# Shaping a nanobody against a plasmid stabilization protein

Our target is a plasmid stabilization system protein from Cyanophyceae, possibly just one domain of it: MTYKVLITPEAELDLEDAYNWYEQQIMGLGSEFIRVVDASFSAIQRNLFACPNIHQQVRKKLIRKFPYGLLYIIDDVRRYRVFGL

Our starting binder is this nanobody: QVQLVESGGGLVQAGDSLRLSCAASGRTFRIYNLGWFRQAPGKERERVASISPDASSTDYADSVKGRFTISRDNAKRTLYLQMNTLKPEDTAVYYCAAFMVASPGYWGQGTQVTVSS

Computed backbone of the complex, before any changes:
């Protein structure tokens, strides 16, 4: 593991809100959403610069299967920060 | 953010049972995998058991299969490890963790378990 993800408090709340909403729709769907989000973190980790900038230093990774994107910036040599959906 | 506090460690004899608890505080623990890790003196930290956010998937190290059971109670915000048929080789500091596969996550300070002959 070369780079560490930092999930900001705001992004954690966004993830929890989405998790709860999907669980209310179908039991287990929130857990599937989190699995797909975690896979997206792994993909960013493998290639930090692959996703294009959408505004200044902000990058967006589209989440497979769900209508969300992860908003992140590259914080330093060994860390990236996810700050929203 | 998530804070984790382990309890339930102690000194027991081989063959005894012990139940570890991990209290989670913070709003977002429900989205994380939870797990127990242990570190014996002079050894690297190793995964003991893990459990998915909805508790539908569990995983165990081979050395503890059939003896240890991980569970979580999301309403009480608590992770458990039931340890049966304890062996001296299980002696370690046990750590609770909340994590995602790509993220190192959050760790407790650890609780000592000592199993004497």
């Amino acid at each position: 593991m070369t780079y560490k993800v930092l999930i900001t408090p705001e992004a954690e709340l966004d993830l929890e809100d989405a998790y709860n909403w999907y669980e209310q729709q179908i039991m287990g769907l929130g857990s599937e959403f989190i699995r797909v989000v975690d896979a997206s973190f792994s993909a960013i980790q493998r290639n930090l610069f692959a996703c294009p900038n959408i505004h200044q230093q902000v990058r967006k990774k589209l989440i497979r299967k769900f209508p969300y994107g992860l908003l992140y910036i590259i914080d330093d040599v060994r860390r990236y920060r996810v700050f929203g959906l | 953010q998530v804070q984790l506090v382990e309890s339930g460690g102690g000194l027991v004899q081989a063959g005894d049972s012990l139940r570890l608890s991990c209290a989670a505080s913070g709003r977002t623990f429900r989205i994380y995998n939870l797990g127990w890790f242990r570190q014996a003196p002079g050894k690297e930290r190793e995964r003991v058991a893990s459990i998915s956010p909805d508790a539908s998937s569990t995983d165990y190290a081979d050395s503890v299969k059939g003896r240890f059971t991980i569970s979580r109670d999301n309403a009480k915000r608590t992770l458990y490890l039931q340890m049966n048929t304890l062996k001296p080789e299980d002696t370690a500091v046990y750590y609770c963790a909340a994590f995602m596969v790509a993220s190192p996550g959050y760790w407790g300070q650890g609780t000592q378990v000592t199993v004497s002959s």

Residues are numbered sequentially along each chain, without an antibody numbering scheme. Every structure and binding outcome here is a computational prediction, and none has been measured.

The starting site lies on a helical face of the target. The binder's CDR1 loop meets target E12, L15, E16, Y19 and I34, CDR2 touches target S31, and CDR3 lies against target D38, F41 and S42. Each step makes substitutions in the best design so far, which we call the template.

## 1. Positions 101 and 104

We begin in CDR3 with V to R at position 101 and P to D at position 104, which together are predicted to help binding. R101 keeps valine's packing and backbone hydrogen bond with target D38 and adds a salt bridge. D104 rests against target K4, which proline only grazed. Both put a charge near its opposite, though we cannot divide the credit. This becomes the template.

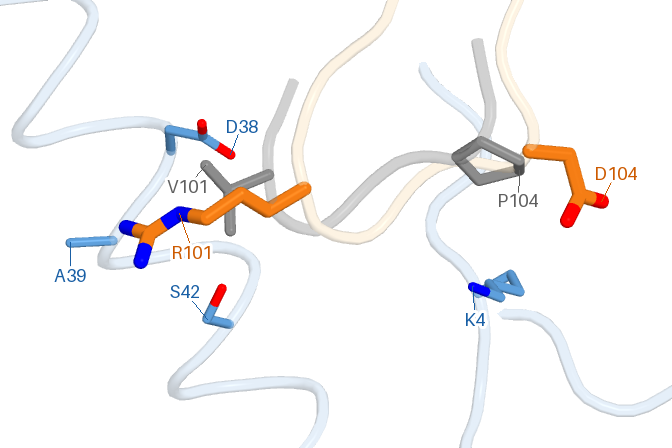
V to R at position 101 and P to D at position 104 near target D38 and K4, with old side chains gray, new ones orange and target residues blue. Each close-up shows one of several predicted models, with close polar atoms joined by dashes; some don't hold up in repeat predictions, and the text doesn't count them.

## 2. Position 31

With I to R at position 31, the variant is modelled as a severely compromised binder. This CDR1 isoleucine packs against target L15, E16 and I34, and with arginine no reliable pose emerges. A long, charged side chain probably suits this largely hydrophobic patch poorly, despite the nearby glutamate. We keep the template.

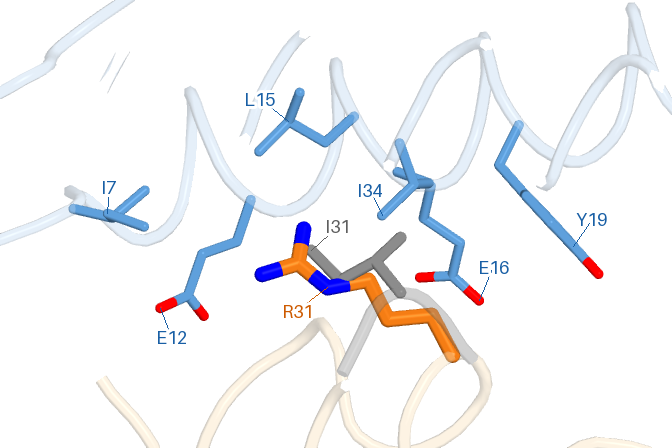
I to R at position 31, with target L15, E16 and I34.

## 3. Positions 31 and 53

Compared with the template, a binder carrying I to R at position 31 and P to H at position 53 shows a large loss of predicted affinity. The CDR2 proline only brushes target Y19 and I34. Again there is no dependable pose, so histidine offers no rescue, and we cannot judge its own effect. Neither is kept.

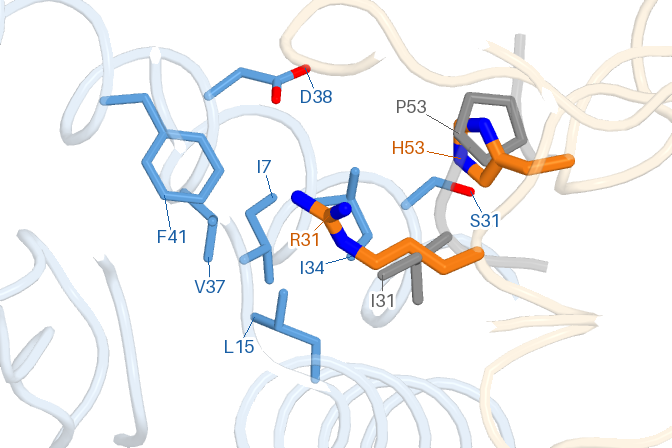
I to R at position 31 and P to H at position 53, with target L15, S31 and I34.

## 4. Positions 30 and 54

Next come R to N at position 30 and D to L at position 54, which leave predicted binding about the same. In CDR1, N30 preserves the hydrogen bond to target N20 and adds contacts with E16 and Y19. In CDR2, L54 packs against target E23 and S31 but gives up the hydrogen bond to S31. Binder R101 also loses its backbone bond to target D38. Gains and losses may cancel, and the template stays.

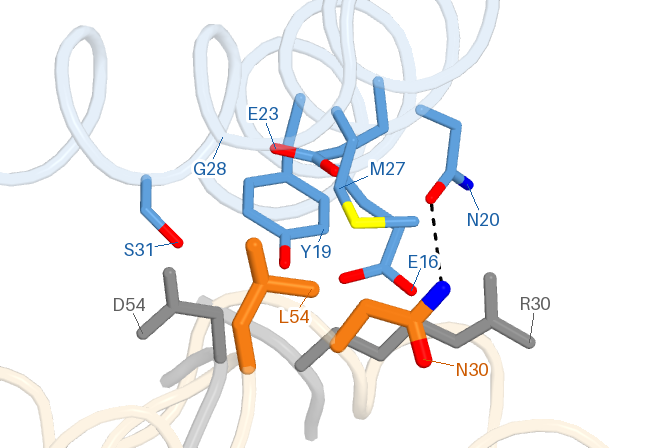
R to N at position 30 and D to L at position 54, with target E16, N20, E23 and S31.

## 5. Position 34

The variant with L to A at position 34 comes out as an improved binder in the prediction. Neither residue makes steady contact with the target. Elsewhere, binder R27 gains a salt bridge to target D17 and binder A102 reaches target Q45, while binder R101 loses its salt bridge. Perhaps a smaller side chain at the end of CDR1 lets the loops settle differently, but that is inference. We carry A34 forward.

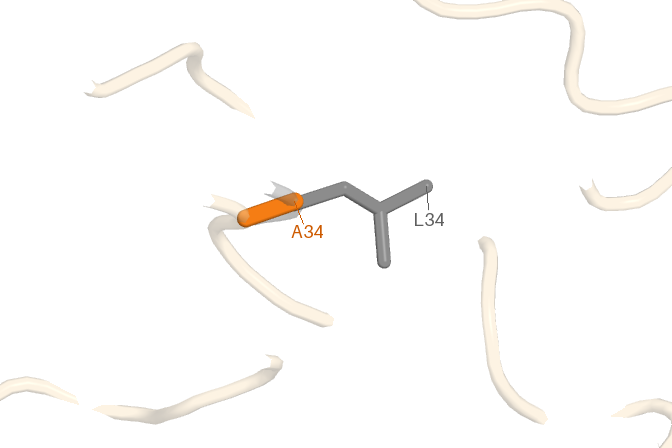
L to A at position 34, with no target residue close enough to draw.

## 6. Positions 32 and 102

Relative to the template, Y to W at position 32 with A to W at position 102 lowers predicted affinity. In CDR1, W32 packs against target I7 and E12 but loses tyrosine's hydrogen bond to E12. In CDR3, W102 keeps the backbone bond to target V5, loses packing there, and adds T2 and S42. The extra bulk may not repay the lost contacts, though either tryptophan could be responsible. We keep neither.

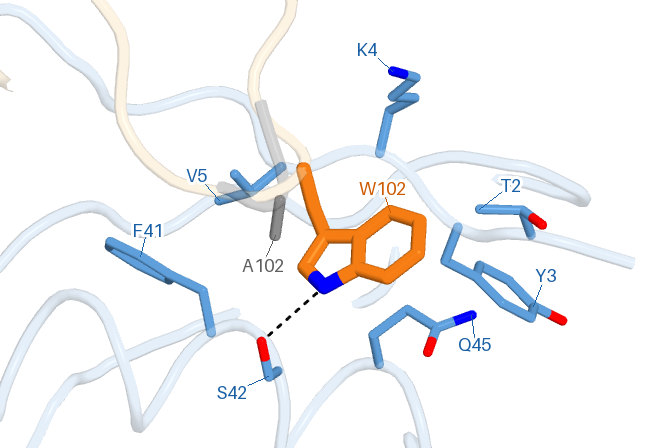
A to W at position 102, with target T2, V5, F41 and S42.

## 7. Position 33

Now we try N to Y at position 33, which is computed neither to help nor to hurt binding. This CDR1 residue trades a hydrogen bond to target D38 for packing against it, and binder R101 regains its salt bridge to that aspartate. It looks like an even exchange, and the template stands.

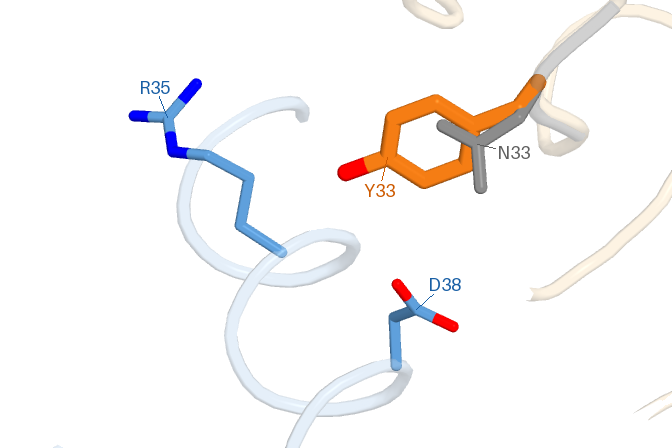
N to Y at position 33, with target R35 and D38.

## 8. Position 28

T to R at position 28 gives what is predicted to be a much weaker binder. The CDR1 threonine packs against target E12 and E16. Arginine lies against E12 and L13 instead, forming no salt bridge, and neighbouring binder R27 loses target L13 and D17. The longer side chain may disturb how the loop sits, so an acidic surface is no guarantee that arginine will fit. We retain threonine.

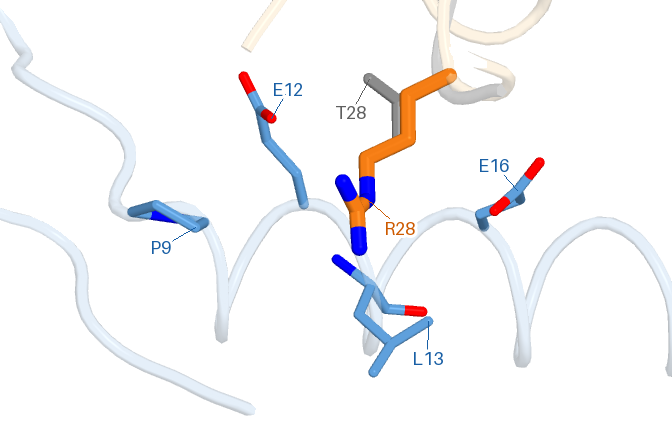
T to R at position 28, with target E12, L13 and E16.

## 9. Position 103

Against the template, the binder with S to N at position 103 loses predicted affinity. The CDR3 serine hardly reaches target K4 and V5, while asparagine packs against V5. That added contact does not explain the loss, and serine stays.

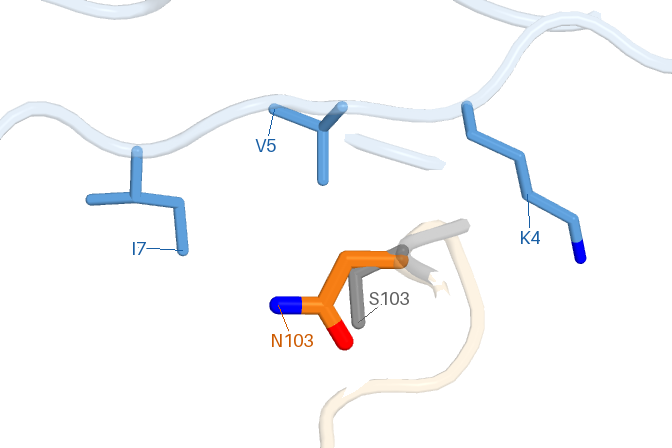
S to N at position 103, with target K4, V5 and I7.

## 10. Position 31

We evaluate I to S at position 31, which is predicted to hurt binding badly. No trustworthy pose is found. Serine is small and polar, and presumably cannot replace isoleucine's packing against target L15, E16 and I34. So arginine's charge is not the only way to upset this position. The template is unchanged.

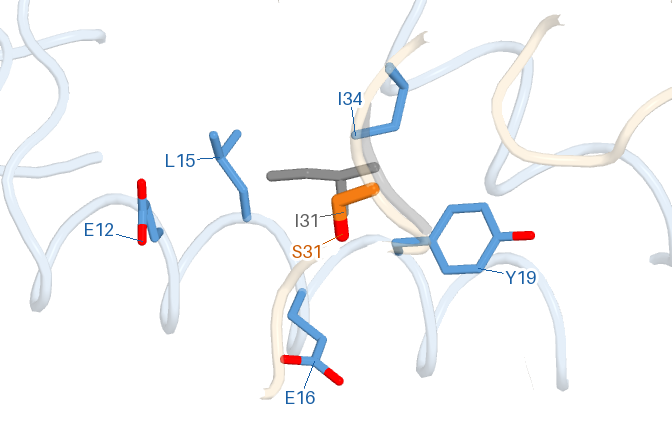
I to S at position 31, with target L15, E16 and I34.

## 11. Positions 30 and 102

The variant with R to D at position 30 and A to I at position 102 is modelled as a far poorer binder, without a reliable pose. In the template, R30 contacts target E16, Y19 and N20, while A102 sits against target V5, F41 and Q45. Aspartate might repel E16, and branched isoleucine might crowd alanine's spot, but we cannot separate the two. Both are dropped.

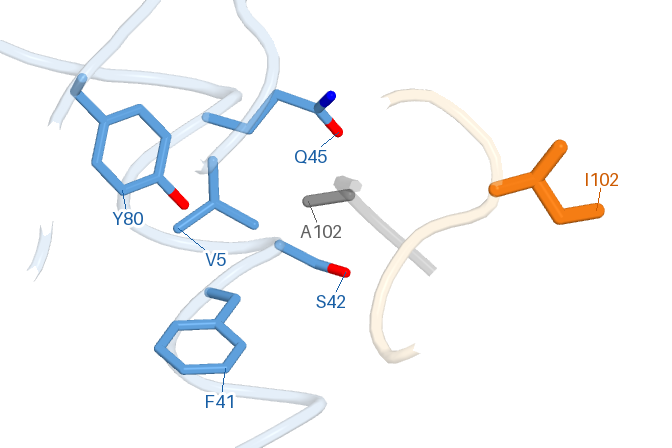
A to I at position 102, laid onto the template's pose, with target V5, F41 and Q45.

## 12. Position 106

Compared with the template, Y to G at position 106 brings a steep fall in predicted affinity. Tyrosine hydrogen bonds to target E12, whereas glycine makes no lasting contact. Binder N33 and R101 also lose contacts with target D38, and binder A102 leaves target Q45. The ring may therefore support CDR3 as well as supplying a bond. We keep it.

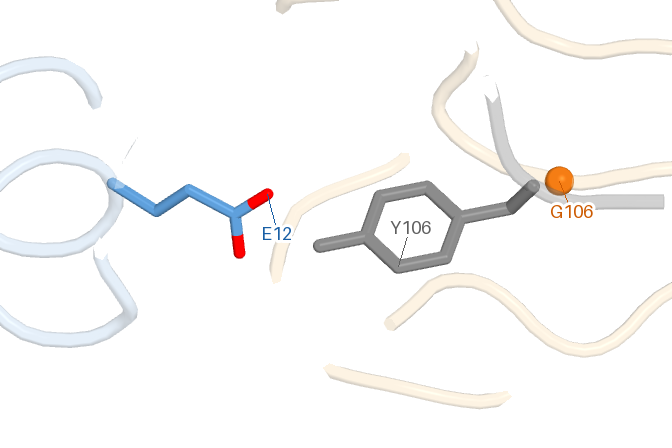
Y to G at position 106, with target E12.

## 13. Position 31

Next is I to M at position 31, which weakens predicted binding. Methionine retains packing against target L15, E16 and I34 and adds E12, so the contacts alone do not explain this. Being hydrophobic may be why it fares better than arginine or serine, while isoleucine's compact, branched shape may fit better still. Isoleucine stays.

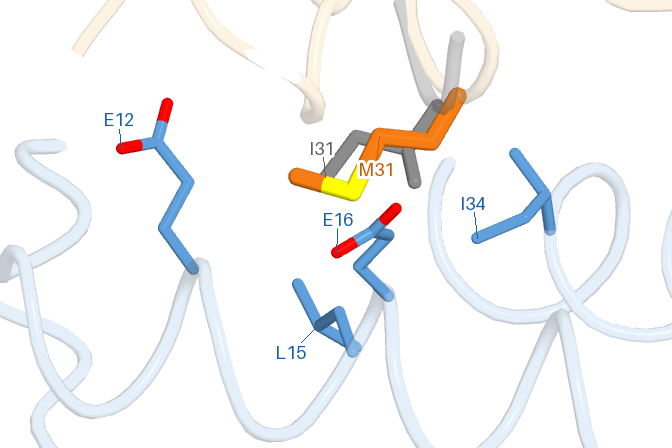
I to M at position 31, with target E12, L15, E16 and I34.

## 14. Positions 30 and 100

With R to Y at position 30 and M to F at position 100, the variant behaves as a stronger binder in the model. Y30 keeps arginine's contacts with target E16, Y19 and N20 and adds a hydrogen bond to E16. In CDR3, F100 keeps target D38 and F41 and reaches I7, a natural partner for a hydrophobic ring. Some other CDR1 contacts disappear, and either substitution could drive the gain. This is our new template.

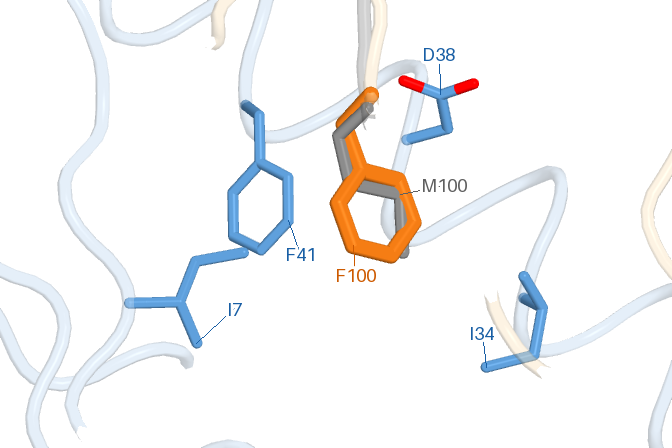
M to F at position 100, with target I7, I34, D38 and F41.

## 15. Positions 54 and 101

Relative to this template, D to N at position 54 with R to Y at position 101 reduces predicted affinity. N54 adds hydrogen bonds to target S31. Y101 keeps the backbone bond to target D38 but cannot form a salt bridge, and binder I31 slips off target L15 and I34. Those losses may outweigh the new bonds. The template stays.

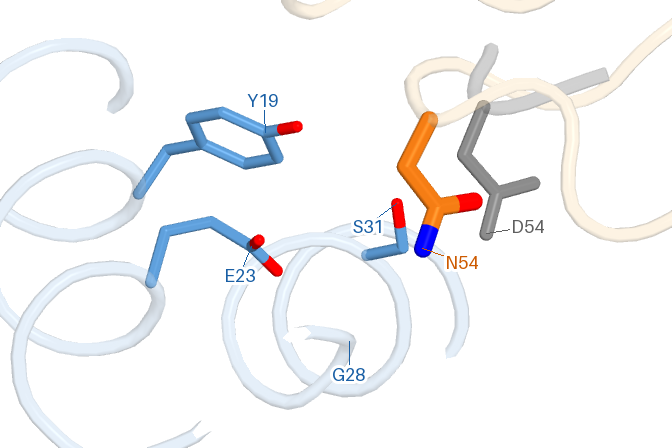
D to N at position 54, with target Y19, E23 and S31.

## 16. Positions 30 and 100

We test Y to I at position 30 with F to M at position 100, and the pair is predicted to hurt binding. I30 still packs against target E16 and Y19 but loses the hydrogen bonds to E16 and N20. M100 reaches target I34 in place of I7. This supports the aromatic pair without telling us which ring matters more, and we keep both.

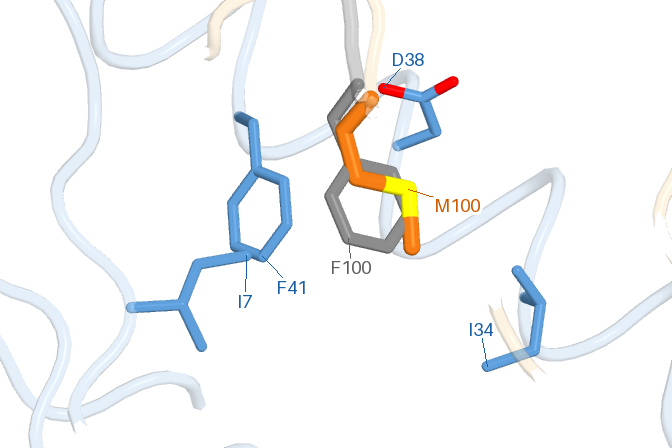
F to M at position 100, with target I7, I34, D38 and F41.

## 17. Positions 30 and 53

The variant with Y to G at position 30 and P to H at position 53 is computed to be a poorer binder. Glycine gives up tyrosine's hydrogen bonds and only skims target Y19. H53 gains packing against target S31, I34 and R35 and bonds to the S31 backbone, while binder I31 loses target L15. The new CDR2 contacts apparently fail to offset the changes in CDR1. Neither substitution is adopted.

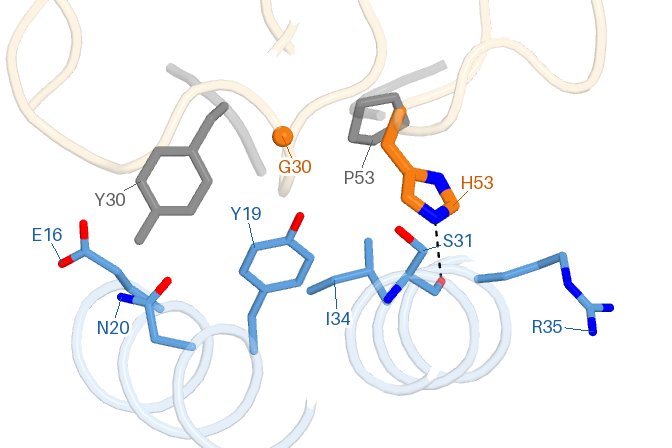
Y to G at position 30 and P to H at position 53, with target Y19, N20, S31 and I34.

## 18. Positions 101 and 103

Against the template, R to V at position 101 with S to T at position 103 shows a large drop in predicted affinity. Valine loses the salt bridge to target D38. T103 packs against target V5 and I7, but binder A102 loses its backbone bond to V5. Either loss could matter, and a new salt bridge from binder D104 to target K4 does not make up the difference. The template stands.

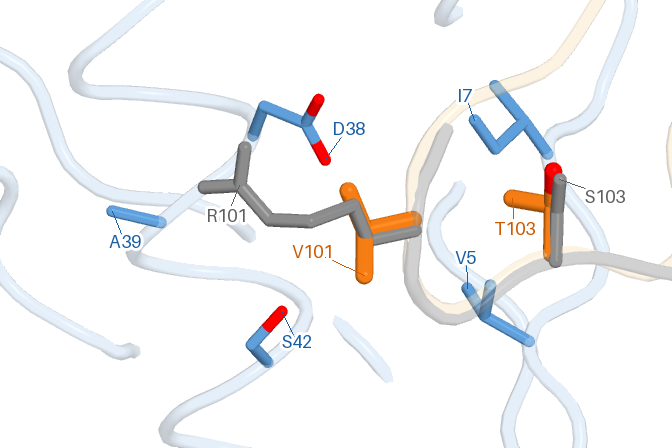
R to V at position 101 and S to T at position 103, with target V5, I7 and D38.

## What this target wants

The best design comes from step 14. It carries Y30, A34, F100, R101 and D104, has a confidently modelled interface, and is predicted to bind far better than the start: QVQLVESGGGLVQAGDSLRLSCAASGRTFYIYNAGWFRQAPGKERERVASISPDASSTDYADSVKGRFTISRDNAKRTLYLQMNTLKPEDTAVYYCAAFFRASDGYWGQGTQVTVSS

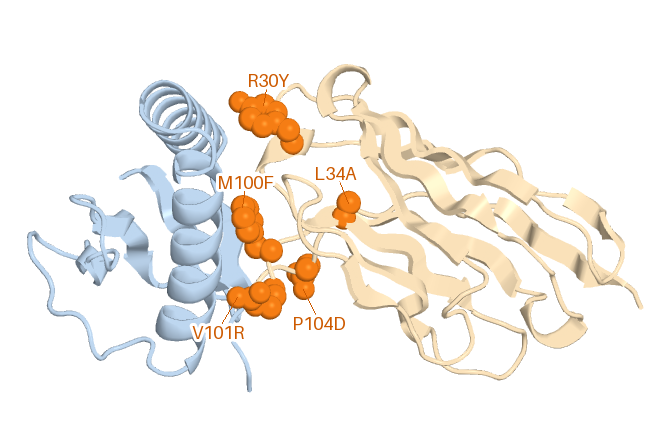
The final complex, with the target pale blue, the binder pale orange and side chains that differ from the start as orange spheres.

In CDR1, the predictions favor isoleucine at position 31 against target L15 and I34, threonine over arginine at 28, and alanine over leucine at 34. Position 30 seems to want a side chain that both packs and hydrogen bonds near target E16, Y19 and N20, as tyrosine does. Binder Y32 and Y106 supply hydrogen bonds to target E12, with firmer evidence for keeping Y106.

In CDR3, they favor F100 against target I7 and F41, R101 opposite target D38, and D104 near target K4, although each was tested only alongside another substitution. Small residues appear to suit 102 and 103, where the binder's backbone meets target V5.

The predictions argue against replacing binder I31, stripping the side chain from 106, or adding bulk at 102 and 103. Above all, they give us no reason to chase contacts for their own sake: several variants gain contacts and still lose predicted affinity.